Substitutions in a minibinder against Hathewaya histolytica collagenase

The target was this sequence from the collagenase of Hathewaya histolytica: GGTISNNKAPIAKVTGPSTGAVGRNIEFSGKDSKDEDGKIVSYDWDFGDGATSRGKNSVHAYKKAGTYNVTLKVTDDKGATATESFTIEIKN

The starting design was a minibinder of 89 residues: DEEESEEEKEAKRMARSMLRQLRDMPSENSETKQELGAALWNFADDEDGDDVDFDKLEKALDKMRKEMPENADKMKKKVARERKRRAAR

The predicted pose of the binder on its target:
Amino acid sequence: GGTISNNKAPIAKVTGPSTGAVGRNIEFSGKDSKDEDGKIVSYDWDFGDGATSRGKNSVHAYKKAGTYNVTLKVTDDKGATATESFTIEIKN
Amino acid sequence: DEEESEEEKEAKRMARSMLRQLRDMPSENSETKQELGAALWNFADDEDGDDVDFDKLEKALDKMRKEMPENADKMKKKVARERKRRAAR
């Protein structure tokens, strides 16, 4: 007999503020990301200013005011991936 | 018996306290502070132990010893005890 694997793509969810201040640490979390039939094994962040990070939770500070697209990519234990992006406004 | 649970809670409380300290520091560009903050948060939020990169956390604490020597040393000891406890279970 074979095993039928219904490997749905995971769901990436970003938790974090929509505004922040230059030079202040900003906390982003992927804790609400989920995979119905597996486990998320990788979290990859792109903060939109050239910086990246790995891990379910991340901390980043921006050097300049502006609007940035923050992207989280999650990968499950079967290799499927998903992304979510959101925008943060950084003020002086 | 909640003996180990209480030590884990204490370690997580210290991790959250250090994360708050890092959040309030006036620093623009310290990758080490950002890496330590994320590592502390992942440790504090972890329920199963599968998602904690203890090597990264300990390395980040070592790098921060110049700026917070007592807290980095205390946290490293608590992390090492928790790492050992999880390996024993």

All structures and binding outcomes described here were computed rather than measured.

The binder began with its second helix lying across the target's strands. Binder Q34 rested on target V59 and H60, A38 on target S58 and V59, and W41 on target E27, F28, S29 and N57. Binder N42 and D45 hydrogen bonded to target N57, and loop residue D50 paired with target K39. Each mutant was made from, and compared with, the current lead, initially the starting design.

The first mutant carried M18F, at a position in helix 1 with no lasting target contact. With M18F, the predicted hold on the target was essentially unchanged. The phenylalanine found no partner either, suggesting a tolerated exchange of hydrophobic residues away from the interface.

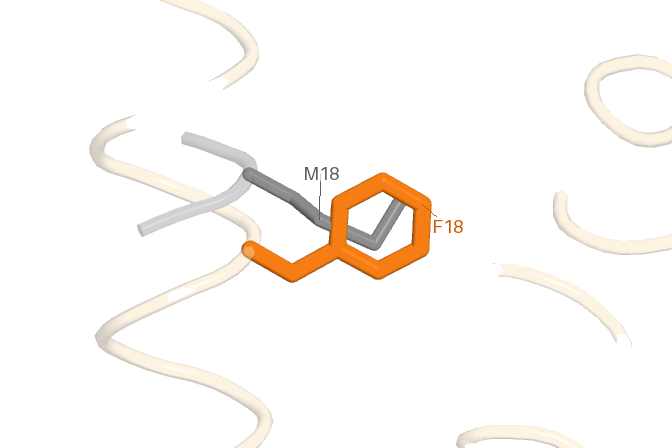
Binder M18F, with the old side chain gray and the new one orange; target residues, blue in close-ups, are too distant to appear. These views use one predicted model apiece and draw its polar contacts as dashes; a bond that most other predictions lack is treated as absent in the text.

E28I replaced a binder loop glutamate that did not consistently reach the target. Afterwards, the binder was predicted to hold on more loosely than the current lead. No reliable bound pose emerged, though a hydrophobic, branched side chain may suit this loop poorly.

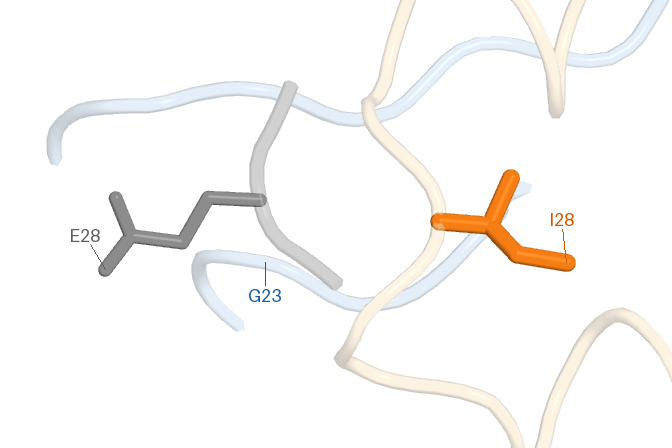
Binder E28I, overlaid on the earlier pose, with target G23.

Q34F put an aromatic ring in helix 2, where the glutamine lay against target V59 and H60. Predicted affinity worsened sharply. The mutant could not be placed with confidence, perhaps because the ring needed more room than this part of the interface offered.

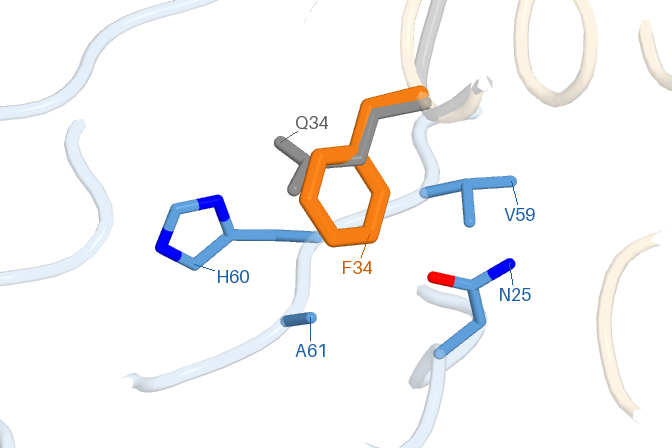
Binder Q34F, overlaid on the earlier pose, with target N25, V59, H60 and A61.

L22K introduced a charge at a helix 1 leucine with no persistent target contact. With L22K, the modelled hold loosened, and the pose became uncertain. The leucine may have supported the binder's own packing, a job for which lysine is poorly suited.

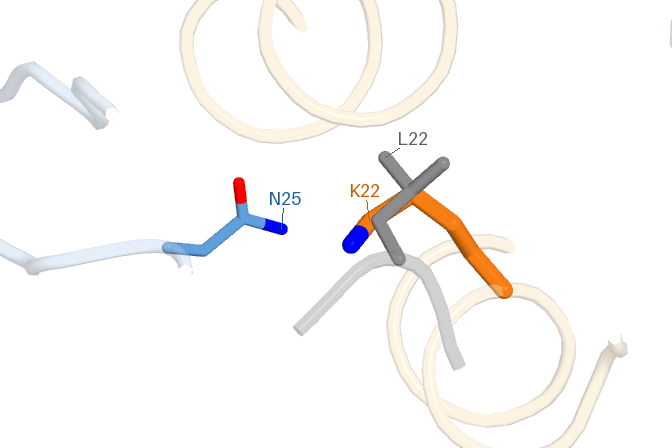
Binder L22K with target N25.

D45E lengthened the helix 2 aspartate that hydrogen bonded to target N57. This mutant was expected to bind more loosely than the current lead, and it had no dependable pose. Since the charge was preserved, side chain length probably mattered.

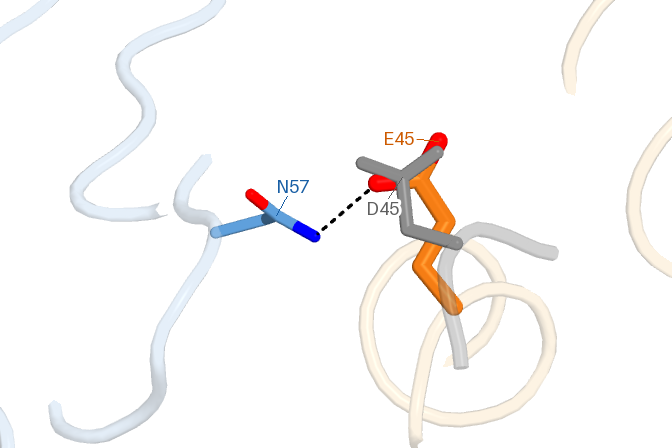
Binder D45E with target N57.

K56D reversed the charge of a helix 3 lysine that grazed target R54. Computed affinity was maintained. The aspartate formed no lasting contact, a reminder that placing opposite charges near each other does not ensure a salt bridge.

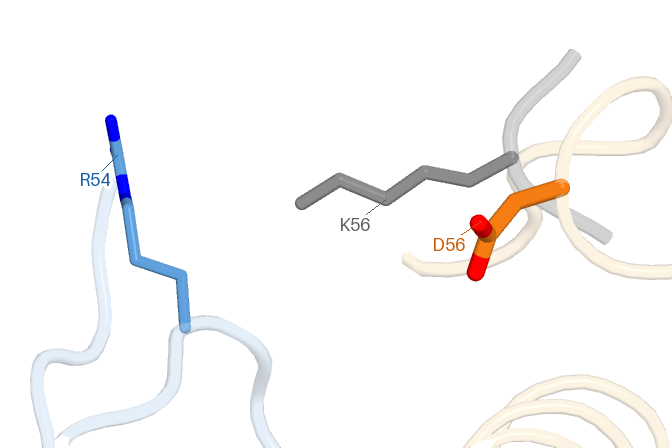
Binder K56D with target R54.

E28H returned to the binder loop glutamate that lacked a regular target partner. With histidine there, the predicted hold stayed about the same, and no stable contact appeared. Taken with E28I, this suggested that the loop accepted polar residues more readily than hydrophobic ones.

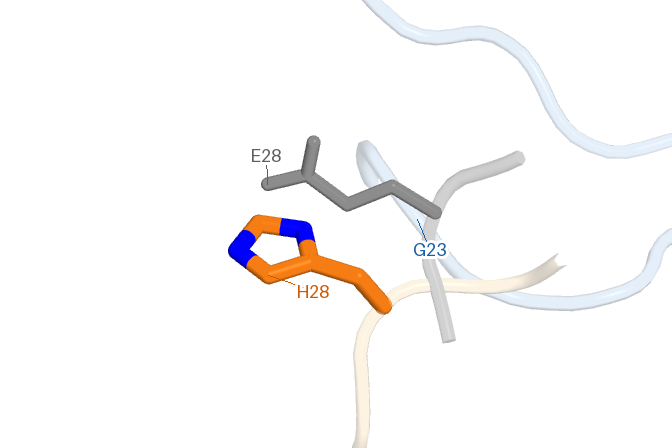
Binder E28H with target G23.

D50P removed the binder loop aspartate that formed a salt bridge with target K39. The mutant was predicted to hold on about as tightly as the current lead. Proline only brushed target I40, while binder K56 gained a hydrogen bond to the backbone of target R54. Perhaps that bond compensated, or the salt bridge had contributed little.

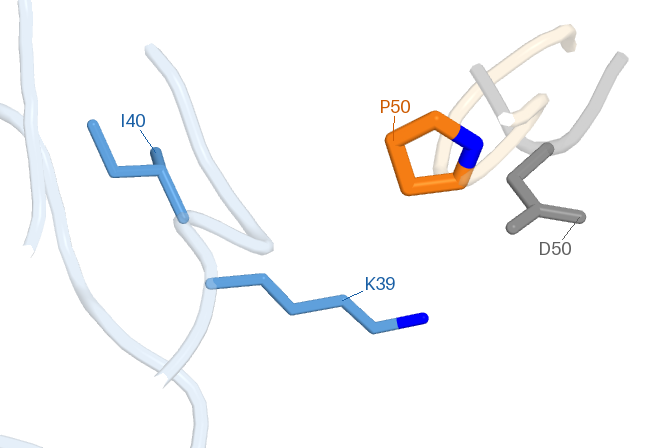
Binder D50P with target K39 and I40.

N42T changed the helix 2 asparagine that leaned on target N57 and hydrogen bonded to its backbone. Predicted affinity worsened, and the binder's placement was unclear. Threonine is also polar, but its shorter reach may not have allowed the same bond.

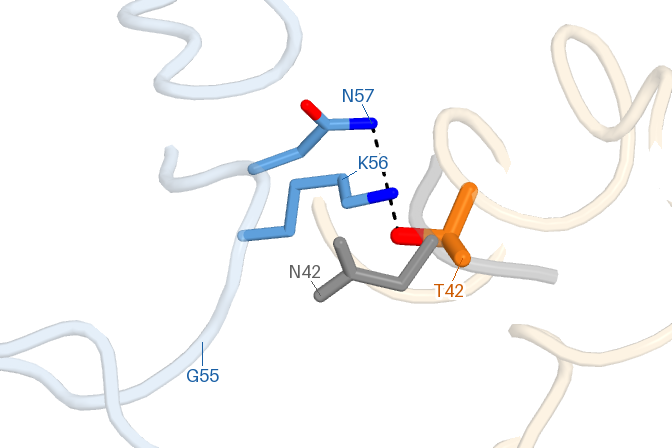
Binder N42T with target G55, K56 and N57.

N42M exchanged the same partner of target N57 for a flexible, nonpolar side chain. With methionine, the computed hold loosened. There was no trustworthy pose to inspect, but this side chain could not have donated asparagine's hydrogen bond.

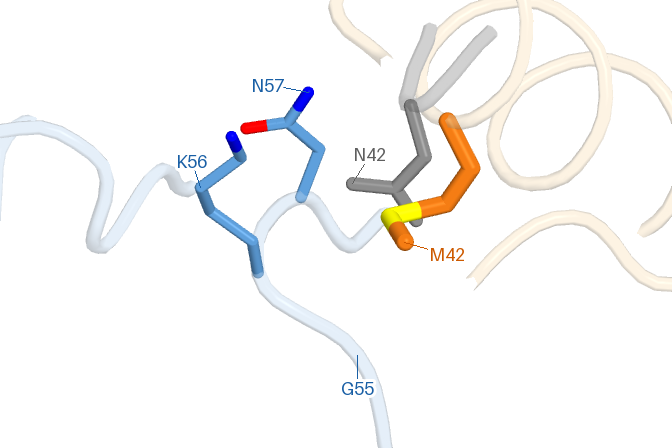
Binder N42M with target G55, K56 and N57.

N42Y offered target N57 a tyrosine in place of that asparagine. The binder was predicted to hold on more loosely than the current lead, again without a reliable pose. Together, these replacements suggested that the starting design relied on the size and bonding geometry of asparagine's amide.

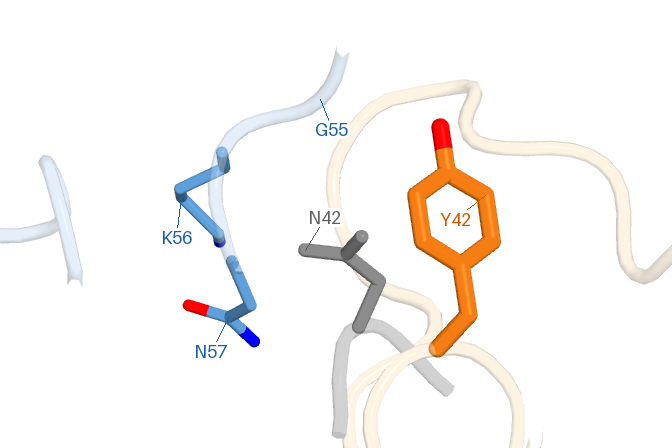
Binder N42Y with target G55, K56 and N57.

S27D added a negative charge at a binder loop serine that skimmed target G23. Modelled affinity stayed about level. The aspartate made no sustained contact, so the original light touch was probably dispensable.

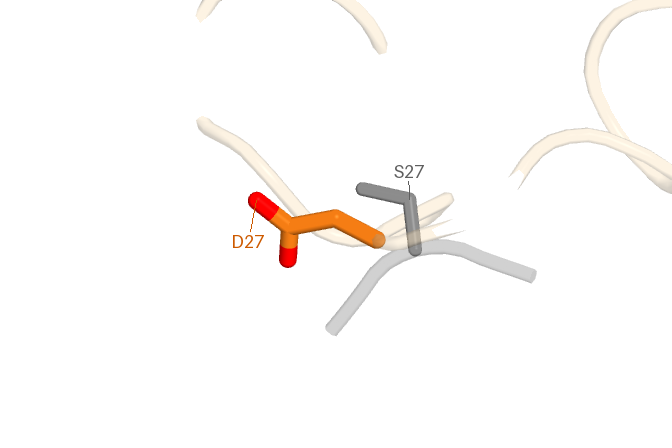
Binder S27D, with the old binder overlaid on the new pose and no target residue near enough to draw.

D51W placed a large aromatic residue at a binder loop position with no regular target contact. With D51W, the predicted hold was about the same. The tryptophan did settle against target I40, V41, S42 and Y43, so the contacts did not explain the lack of gain.

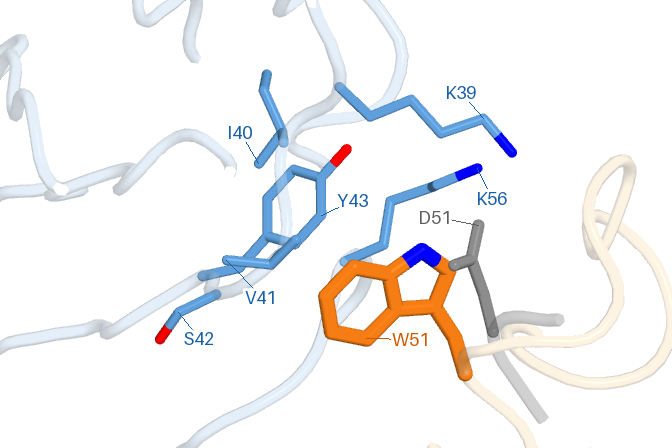
Binder D51W with target K39, I40, V41, S42, Y43 and K56.

Q34L swapped the glutamine lying on target V59 and H60 for a hydrophobic residue of similar size. The mutant was expected to bind more loosely than the current lead, which was still the starting design. Its pose was uncertain. Leucine, like phenylalanine, branches nearer the backbone than glutamine and lacks its amide, and either difference could have mattered.

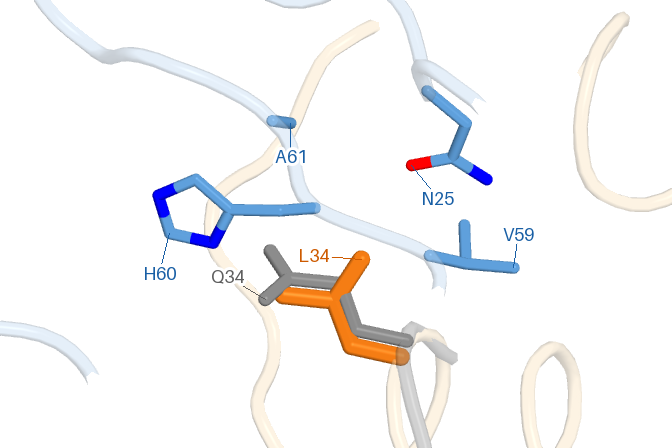
Binder Q34L, overlaid on the earlier pose, with target N25, V59, H60 and A61.

A38E put a longer, charged side chain in helix 2, where alanine sat against target S58 and V59. Predicted affinity improved, and this mutant became the current lead. The glutamate kept that packing and added a hydrogen bond to target S53, probably because its carbon stem could lie on the strand while its carboxylate reached a serine.

Other contacts shifted too, and may have shared in the effect. Binder K33 now lay against target N25 and bonded to it through its own backbone, while binder Q34 left target V59 and binder N42 lost its packing and backbone bond with target N57.

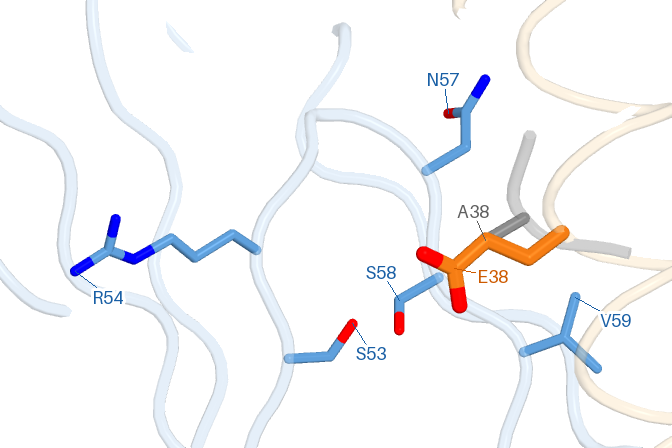
Binder A38E with target S53, R54, N57, S58 and V59.

L22A, made with A38E in place, shortened the helix 1 leucine that now lightly touched target N25. With L22A, the modelled hold loosened. Alanine kept the same faint contact, so the interface did not account for the loss. As with L22K, poorer packing within the binder was a plausible cause.

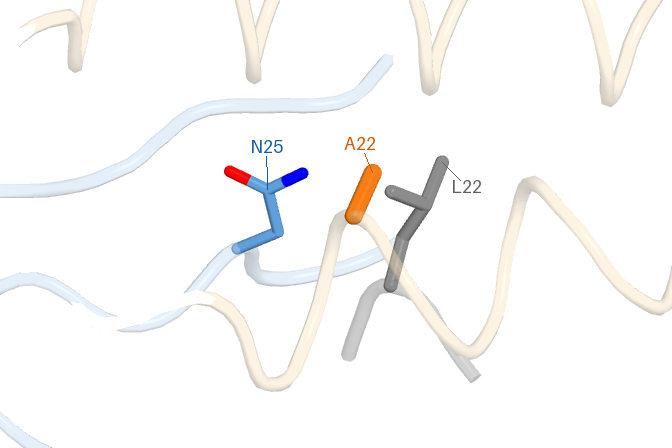
Binder L22A with target N25.

Q34N shortened the glutamine by one carbon. In the current lead, that residue rested on target H60 and A61, with hydrogen bonds to H60 and the backbone of A61. After Q34N, the binder was predicted to hold on far more loosely, and no convincing pose was found. The shorter amide may have missed those bonds while still crowding the interface.

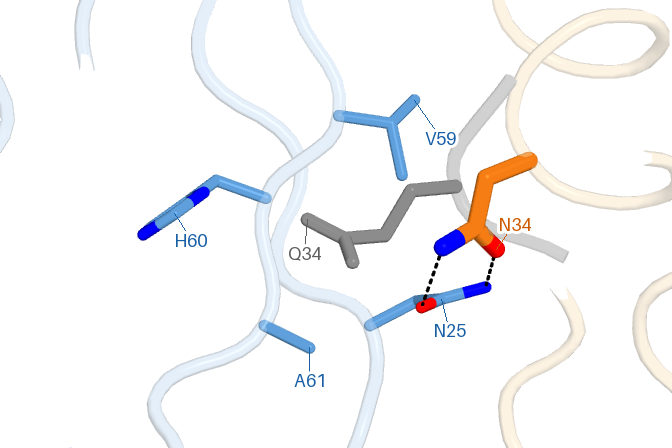
Binder Q34N with target N25, V59, H60 and A61.

Q34A cut the same side chain to a methyl group, removing the amide that bonded to target H60 and A61. Predicted affinity improved greatly, making Q34A + A38E the current lead. Alanine nestled against target V59 and H60, and its backbone hydrogen bonded to target N25, although binder D24 lost a salt bridge with target R24.

A cramped site would fit all the substitutions at this position. Alanine probably let the helix sit snugly, and flexible glutamine partly paid for its bulk with hydrogen bonds, whereas phenylalanine, leucine and asparagine took up space without that return.

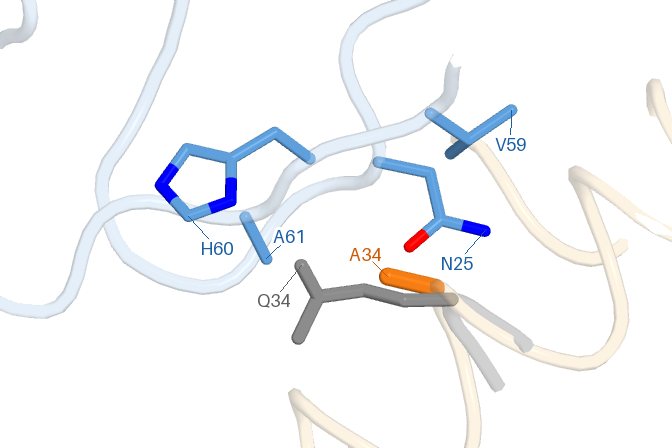
Binder Q34A with target N25, V59, H60 and A61.

S30L enlarged a helix 2 serine that rested on target G23. With S30L, the predicted hold tightened, and the substitution was kept. Leucine retained G23 and also reached target A61 and K63, whose methyl group and hydrocarbon stem likely suited a nonpolar neighbor.

Elsewhere, binder D24 regained its salt bridge with target R24. Binder R23 gave up a salt bridge with target E27, settled against target R24 and formed a hydrogen bond between its backbone and that of target N25. The backbone bond from binder A34 to target N25 disappeared.

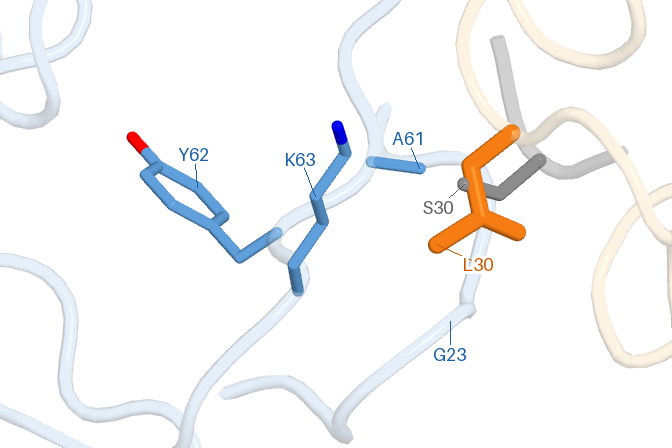
Binder S30L with target G23, A61, Y62 and K63.

The best design overall was S30L + Q34A + A38E. It had a confidently modelled interface and was predicted to bind far better than the starting design.

Its sequence was: DEEESEEEKEAKRMARSMLRQLRDMPSENLETKAELGEALWNFADDEDGDDVDFDKLEKALDKMRKEMPENADKMKKKVARERKRRAAR

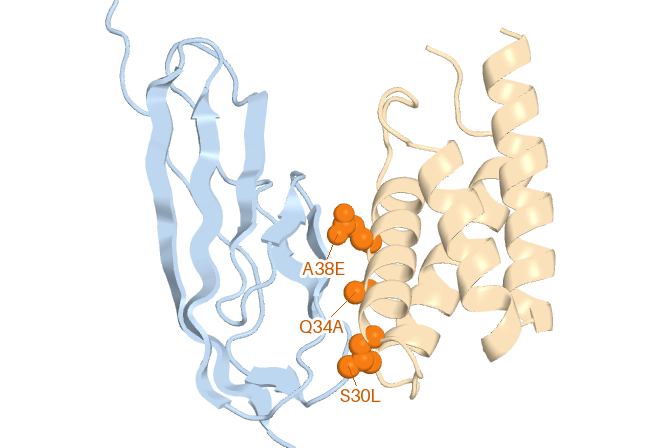
The final complex, with the target pale blue, the binder pale orange and the side chains of S30L + Q34A + A38E as orange spheres.

For this target, the predictions favored a helix laid across the strands, with a hydrophobic residue such as leucine at binder position 30 against target G23, A61 and K63, and a small alanine at 34 against target V59 and H60. At 38 they favored glutamate, which in the final model lay on target S58 and V59 and hydrogen bonded to S58 and the V59 backbone. Binder W41 covered target E27, F28, S29, N57 and V59, while binder R23, D24 and K33 engaged the target loop from G23 to N25. Those binder residues were never substituted, so their value was inferred from contacts alone.

The predictions also favored keeping binder L22, a polar residue at 28, and N42 and D45, though the last two were tested only in the starting design and only N42 still bonded to target N57 at the end. They argued against phenylalanine, leucine or asparagine at 34, and showed no benefit from the extra contacts of a tryptophan at 51.